Side-chain changes in a minibinder against a CBS domain-containing protein

The target was a CBS domain-containing protein from the Bacteroidota/Chlorobiota group, and the sequence used may be just one domain of it. The site was a largely helical surface formed by residues near the two ends of that sequence.

Target sequence: MIDLSCATRFALIKIVVAMTQTKTAMTIADIMSRDPECVAPDTSLMEIRQLLHHRGFHHLLVVEDEKLVGVISDRDVLRTISPFLDTRSETPRDVRTLAKQASDLMRDDPVQVTPDMTVQDAASLLLDHSISCLPVVADGAVVGIVTTKDMLEYYRSREM

Starting binder, 63 residues: SAEERKQIVDLTREQLGPFVTDPESRAEFERVLEQYRNGEITNRQLKRFLMELPELIHGPDFV

Here is the predicted structure of the unmutated complex.
């Protein structure tokens, strides 16, 4: 069901981008979330799971020495966690998945954008790469994050 | 243009059609797309409809 919701968001973005003949210079800086949650590459899956589930974050940026090195989504965690964890069928092998680290789960070499990129160009990147978030980097530092939800909110509020 | 409207309808049916499985919702979906193709509703009206579509599909869990 999460997959259907994600696919629906991509489909909606694709359709509204096709309907829009944008002339505006509205940029990523205008829509981005400025306080993205960052973790170190050696952050454990247990801690990552806690951040994503209990604190309501859906994406984490992996930062090493102030540089972006990866992105983790709740879908990446779901793909990695044994379905038997915390059940009667749990084995020691299932528990060992919790020892995995951010560097094991993350998508290294993430597509990233600058604050000056237009929203339209960023939406095209999301669609072309089939990704749900874009880290925003300026002067070598992470300054924000933009998600498919942010894109939909932008297009929902704009007149065509 | 009529061609642009047809292209948008074809894209919308292709991308969202598989998710609109409830017969009543599907009938409404097709009706709105036909109205848009015929120029009877605006881009703004179609956008509003599509943005509300996930909230209108409740009996089944489409998300």
């Amino acid at each position: 069901m999460i997959d259907l919701s994600c696919a629906t968001r991509f489909a909606l973005i694709k359709i509204v981008v096709a309907m829009t003949q944008t002339k505006t210079a509205m940029t990523i800086a205008d829509i981005m979330s400025r306080d993205p949650e960052c973790v170190a590459p050696d952050t454990s899956l247990m801690e990552i799971r806690q951040l994503l589930h209990h604190r309501g974050f859906h994406h984490l940026l992996v930062v090493e020495d102030e540089k972006l090195v990866g992105v983790i989504s709740d879908r990446d965690v779901l793909r990695t966690i044994s379905p038997f964890l915390d059940t009667r069928s749990e084995t020691p092998r299932d528990v060992r998945t919790l020892a995995k680290q951010a560097s094991d789960l993350m998508r290294d070499d993430p597509v990233q954008v600058t604050p000056d990129m237009t929203v339209q160009d960023a939406a095209s990147l999301l669609l072309d790469h089939s990704i749900s978030c874009l880290p925003v980097v300026a002067d070598g530092a992470v300054v924000g994050i933009v998600t498919t939800k942010d894109m939909l909110e932008y297009y929902r509020s704009r007149e065509m | 243009s009529a061609e642009e409207r047809k292209q948008i309808v074809d894209l919308t049916r292709e991308q969202l059609g598989p998710f609109v499985t409830d017969p009543e919702s599907r009938a409404e979906f097709e009706r709105v797309l036909e109205q848009y193709r015929n120029g009877e509703i605006t881009n703004r009206q179609l956008k509003r409809f599509l943005m509300e579509l996930p909230e209108l599909i409740h009996g089944p869990d489409f998300v």

In the starting model, binder helix 1 lay along a mostly nonpolar stretch of the target that included A11, I15, A18 and M19. Binder helix 3 reached from target V16 and M19 across to the target's C-terminal region, between L152 and M160. All structures here were computed, and every verdict on binding came from a prediction, with nothing measured. Each variant was built on and compared with the best design up to that point, which I call the reference.

1. R44→Q changed a helix 3 arginine that rested against target E159 and formed a salt bridge with it. The model suggested that the mutation left affinity higher than before, and this variant became the reference. Q44 lay against target M160 and hydrogen-bonded to its backbone. Binder K47 also gained a hydrogen bond to the backbone of target R156, and binder P54 met target T8. The shorter, neutral amide probably suited the end of the target chain well enough to outweigh the lost charge pair.

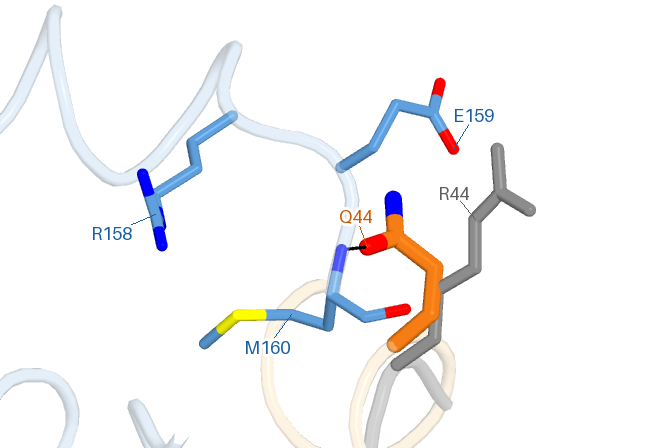
R44→Q with target R158, E159 and M160, showing the old side chain in gray, the new one in orange and target residues in blue. Here and below, any dashes link polar atoms that lie close in one sampled model; the text goes by what most predictions agree on, which may be fewer bonds.

2. M51→E replaced a helix 3 methionine nestled among target V16, L152, Y155 and R156. Predicted affinity fell sharply, so the reference stayed. The variant could not be placed reliably on the target, leaving no new contacts to interpret. My inference is that a carboxylate cost too much to desolvate in this mostly hydrophobic spot, even with an arginine nearby.

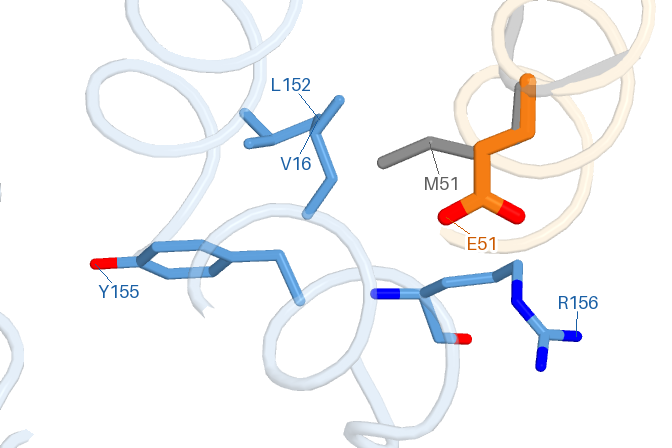
M51→E, with the variant laid onto the earlier design's pose, beside target V16, L152, Y155 and R156.

3. I8→N altered a helix 1 isoleucine that sat on target A18 and M19. In the modelled complex, this variant bound far less favorably than the reference and was dropped. No trustworthy binding arrangement emerged. Alanine and methionine side chains offer a polar amide little to pair with, so the mutation likely removed an important hydrophobic anchor.

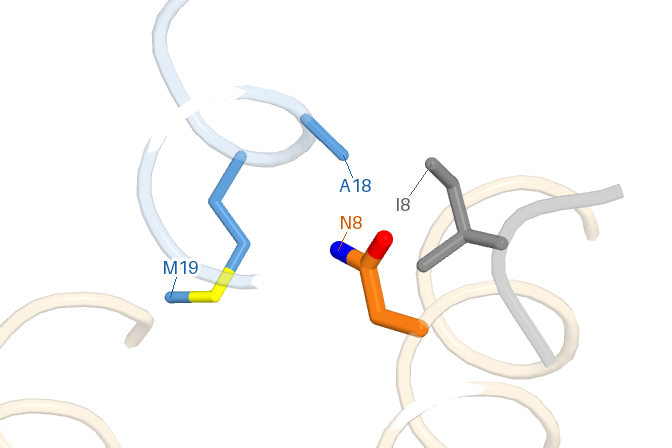
I8→N beside target A18 and M19.

4. V63→L lengthened the binder's last residue, a loop valine that only grazed target K149. As I read the prediction, this was a gain for binding, and the variant became the reference. Yet L63 had no consistent target contact in this model, and binder M51 lost touch with target V16. The contacts did not explain the improvement.

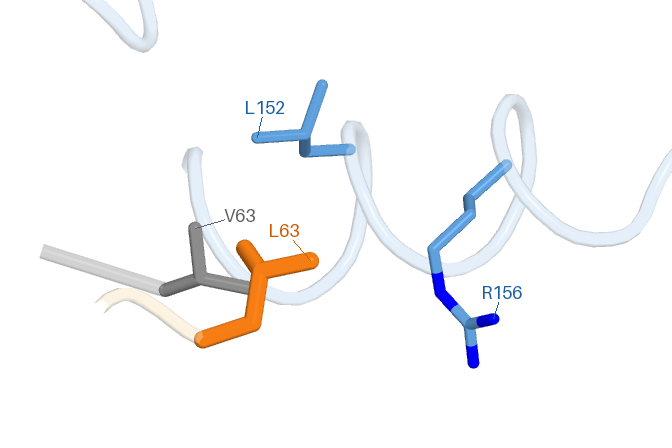
V63→L with target L152 and R156.

5. F62→I changed the neighboring loop residue, which had no persistent contact with the target. Against the reference, computed binding came out worse, and F62 was retained. The isoleucine found no lasting partner either, so the contacts gave no reason for the difference.

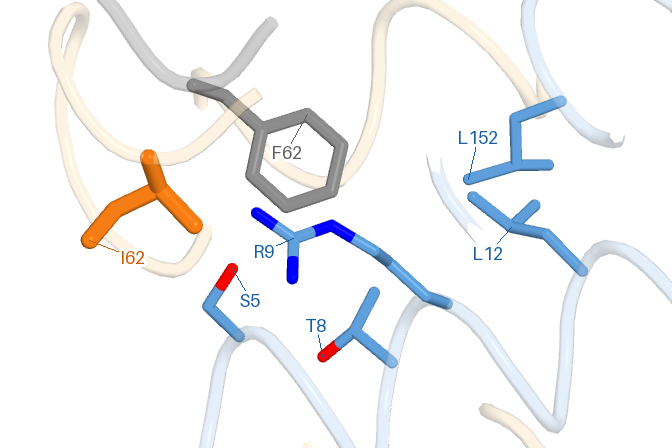
F62→I with target S5, T8, R9, L12 and L152.

6. T12→M/L46→I/M51→L changed residues on both contact helices. T12 had touched target I15, L46 had touched target M19, and M51 had leaned on target L152 and R156. The model suggested lower affinity than before, and the set was discarded. M12 reached both target I15 and M19, but I46 only brushed M19, and L51 traded target L152 for L12 while keeping R156. Packing also disappeared between binder L11 and target K14, and between binder Q44 and target M160. Hydrophobic replacements of a different shape may have disturbed the fit, though no single mutation could be blamed.

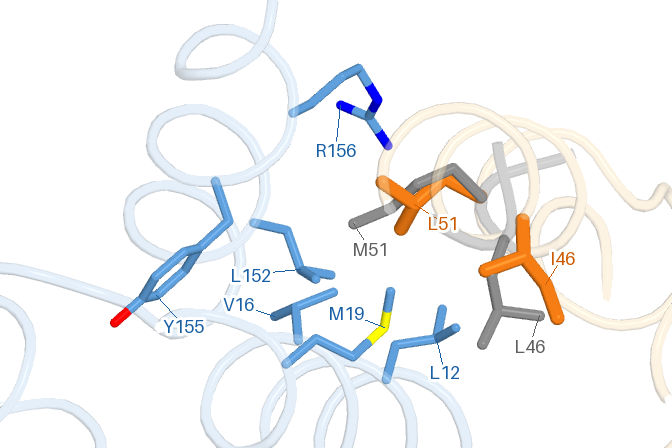
M51→L and L46→I with target L12, V16, M19, L152, Y155 and R156.

7. K47→A shortened a helix 3 lysine that lay against target V16, R156 and M160 and hydrogen-bonded to the backbone of target Y155, R156 and R158. Predicted affinity decreased, so K47 stayed. A47 touched only target M19. Binder Q44 moved its backbone hydrogen bond from target M160 to R158, binder N43 picked up target M160, and binder F19 lost target A7. Lysine can pack with its long stem while its amine meets the exposed carbonyls at a helix end, and alanine was presumably too short for either job.

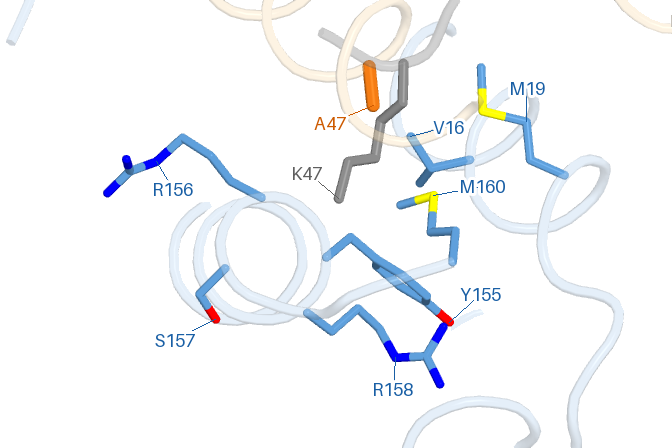
K47→A with target V16, M19, Y155 through R158, and M160.

8. Q15→E/N43→D/K47→F combined a different replacement for that lysine with two acidic substitutions. Q15 had rested on target A11 and K14, while N43 had touched target M19 and hydrogen-bonded to its backbone. In the modelled complex, the variant bound about as favorably as the reference and was not adopted. E15 formed a salt bridge with target K14, and D43 formed one with target K23. F47 lacked the lysine's hydrogen bonds but fitted among target L12, V16, M19, L152, Y155, R156 and M160. Binder Q44 and R48 gained hydrogen bonds to the target backbone, while binder L11 lost target K14. The new interactions may have balanced those given up, but the individual effects could not be separated.

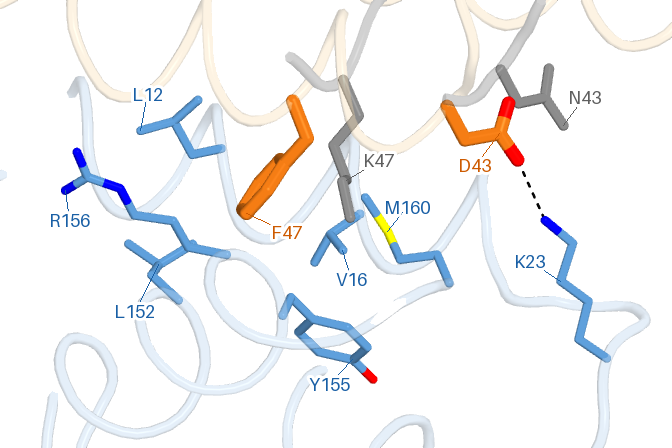
K47→F and N43→D with target L12, V16, K23, L152, Y155, R156 and M160.

9. E4→M swapped a helix 1 glutamate that just skimmed target Q21. The way I saw it, the prediction made this a non-event for binding, and the reference was unchanged. The methionine made the same glancing contact, which suggested that this position was too peripheral for the change to matter much.

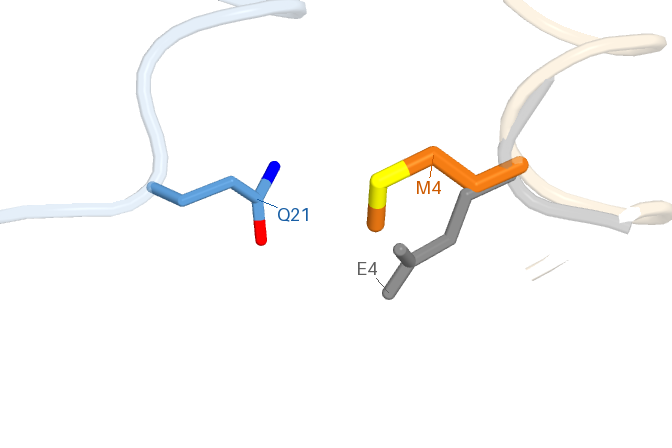
E4→M beside target Q21.

10. P54→Q replaced a helix 3 proline that had no regular target partner in the reference. The computed comparison showed weaker binding, so the proline was kept. Q54 did reach target T8 and L12, and binder H58 met target T8, while binder F19 lost target A7. The added contacts did not account for the decline. Perhaps proline set a useful local backbone shape, or the amide was poorly suited to lying against a leucine.

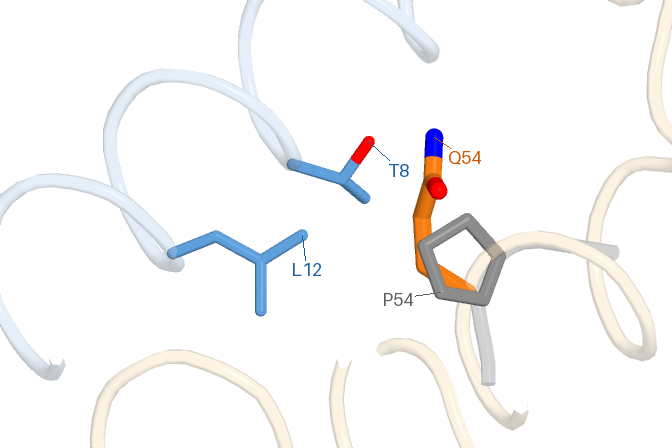
P54→Q beside target T8 and L12.

11. L46→F put an aromatic ring in place of the helix 3 leucine that touched target M19. The model suggested that affinity stayed about where it was, and L46 remained in the reference. F46 lay on the same methionine, whose flexible side chain could plausibly accommodate either hydrophobic partner.

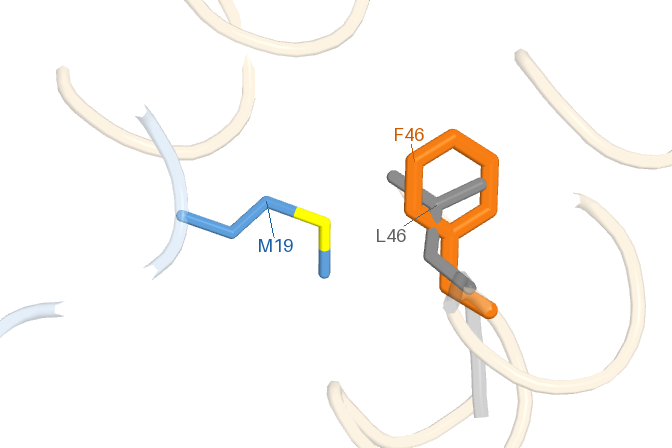
L46→F beside target M19.

12. Q44→F replaced the glutamine that lay against target M160 and hydrogen-bonded to its backbone. Predicted affinity dropped steeply, and Q44 stayed. The model gave no dependable placement for the binder. Both arginine and glutamine had made polar interactions here, so I suspect that a bulky ring unable to do so was a poor match for the target's charged terminus.

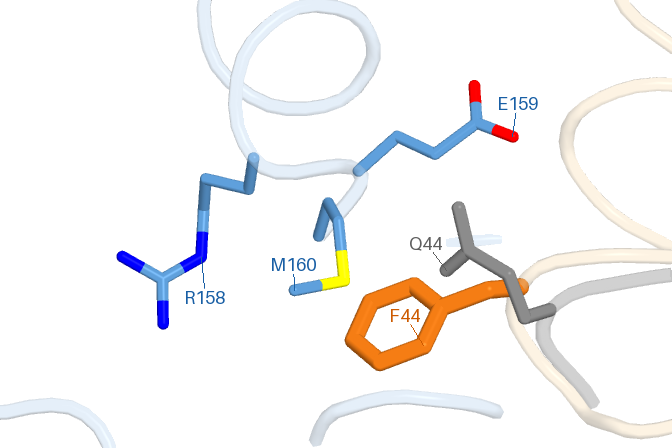
Q44→F with target R158, E159 and M160.

13. N43→Q/H58→M/F62→S changed the asparagine that touched and hydrogen-bonded to target M19, plus a helix 3 histidine and a loop phenylalanine, both without stable target contacts. In the modelled complex, the variant bound less favorably than the reference and was set aside. Q43 preserved the interactions with target M19 and added target M160, against which binder Q44 no longer packed. M58 reached target L4, and S62 found no steady partner. Losing F62 may have contributed, as in variant 5, but this combination did not isolate it.

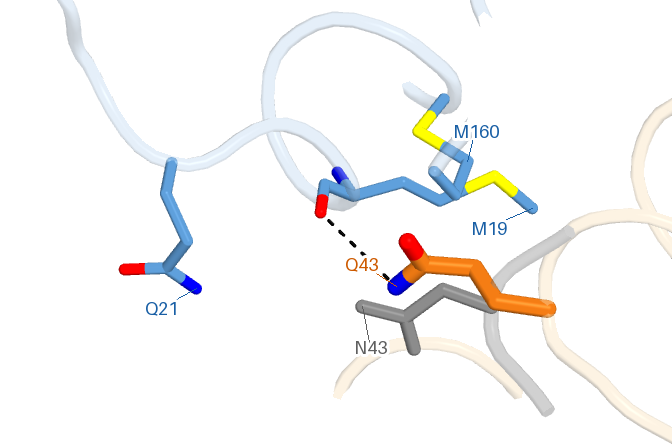
N43→Q with target M19, Q21 and M160.

14. E4→M/F19→I/S25→N altered the glutamate at the edge of target Q21, a helix 1 phenylalanine lying on target L4 and A7, and a helix 2 serine with no sustained target contact. I read the prediction as a gain for binding, and all three mutations entered the reference. M4 only grazed target A18 and Q21, I19 just brushed target T8, and N25 had no consistent partner, so the contacts offered no clear explanation. E4→M alone had been neutral, which pointed toward the other mutations or the combination.

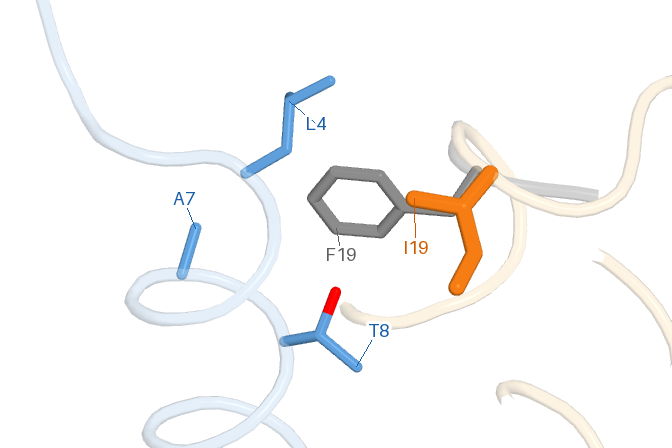
F19→I with target L4, A7 and T8.

15. L11→F enlarged a helix 1 leucine that sat against target K14 and I15. Set against the reference, computed binding was worse, and L11 was retained. F11 kept both partners, but binder I8 lost target A18 and binder Q15 lost target K14. The larger ring may have propped the neighboring helical turns away from the target.

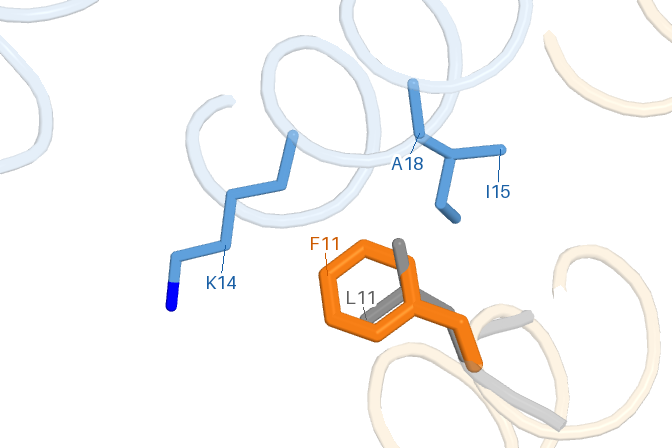
L11→F with target K14, I15 and A18.

16. L56→R placed a charge at a helix 3 position with no lasting target contact. The model suggested higher affinity than before, and the variant became the reference. R56 did not engage the target steadily either, although binder L63 now touched target R9. Any benefit was probably indirect, perhaps through the positioning of the binder's tail.

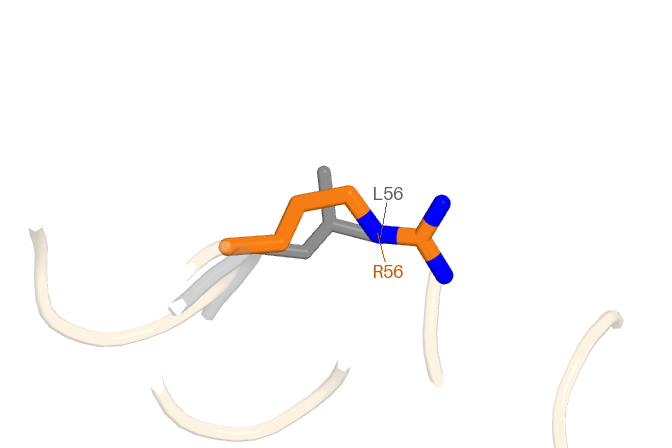
L56→R, with no target residue close enough to be drawn.

Variant 16 was the best design overall. It carried E4→M/F19→I/S25→N/R44→Q/L56→R/V63→L, and its predicted binding was far better than that of the starting design.

Final sequence: SAEMRKQIVDLTREQLGPIVTDPENRAEFERVLEQYRNGEITNQQLKRFLMELPERIHGPDFL

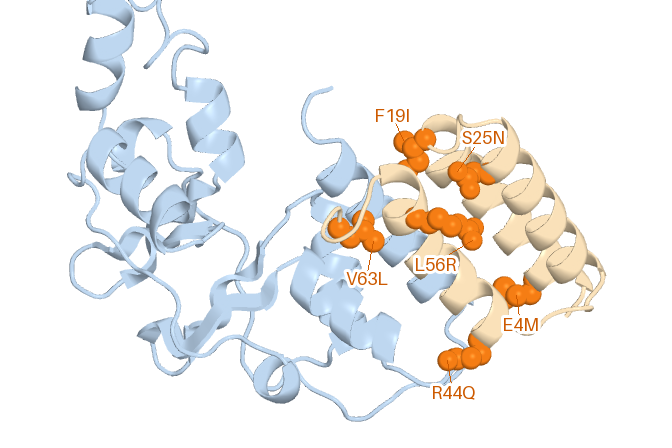
The whole final complex, with the target in pale blue, the binder in pale orange and side chains that differ from the start as orange spheres.

The final interface was modelled with confidence. Helices 1 and 3 kept their central contacts, and binder E55 formed a salt bridge with target R156. The binder's tail also lay on the target, with F62 against target L4, S5 and T8, and L63 against target T8, R9, L12 and L152. That may be why the tail mutations mattered, although their own models had not shown it.

Taken together, the predictions favored a hydrophobic center: binder I8 on target A18 and M19, leucine rather than phenylalanine at binder position 11, and binder M51 against target V16, L152, Y155 and R156. Binder position 46 accepted leucine or phenylalanine. At the target's C-terminus, they favored glutamine at binder position 44 for its backbone hydrogen bond, and a long side chain such as lysine at 47, where phenylalanine held level only in the company of other mutations. Near the binder's own C-terminus they preferred P54, R56, F62 and L63. The changes to avoid most, by these predictions, were a polar residue such as asparagine at binder position 8, an acid at 51 and an aromatic ring at 44.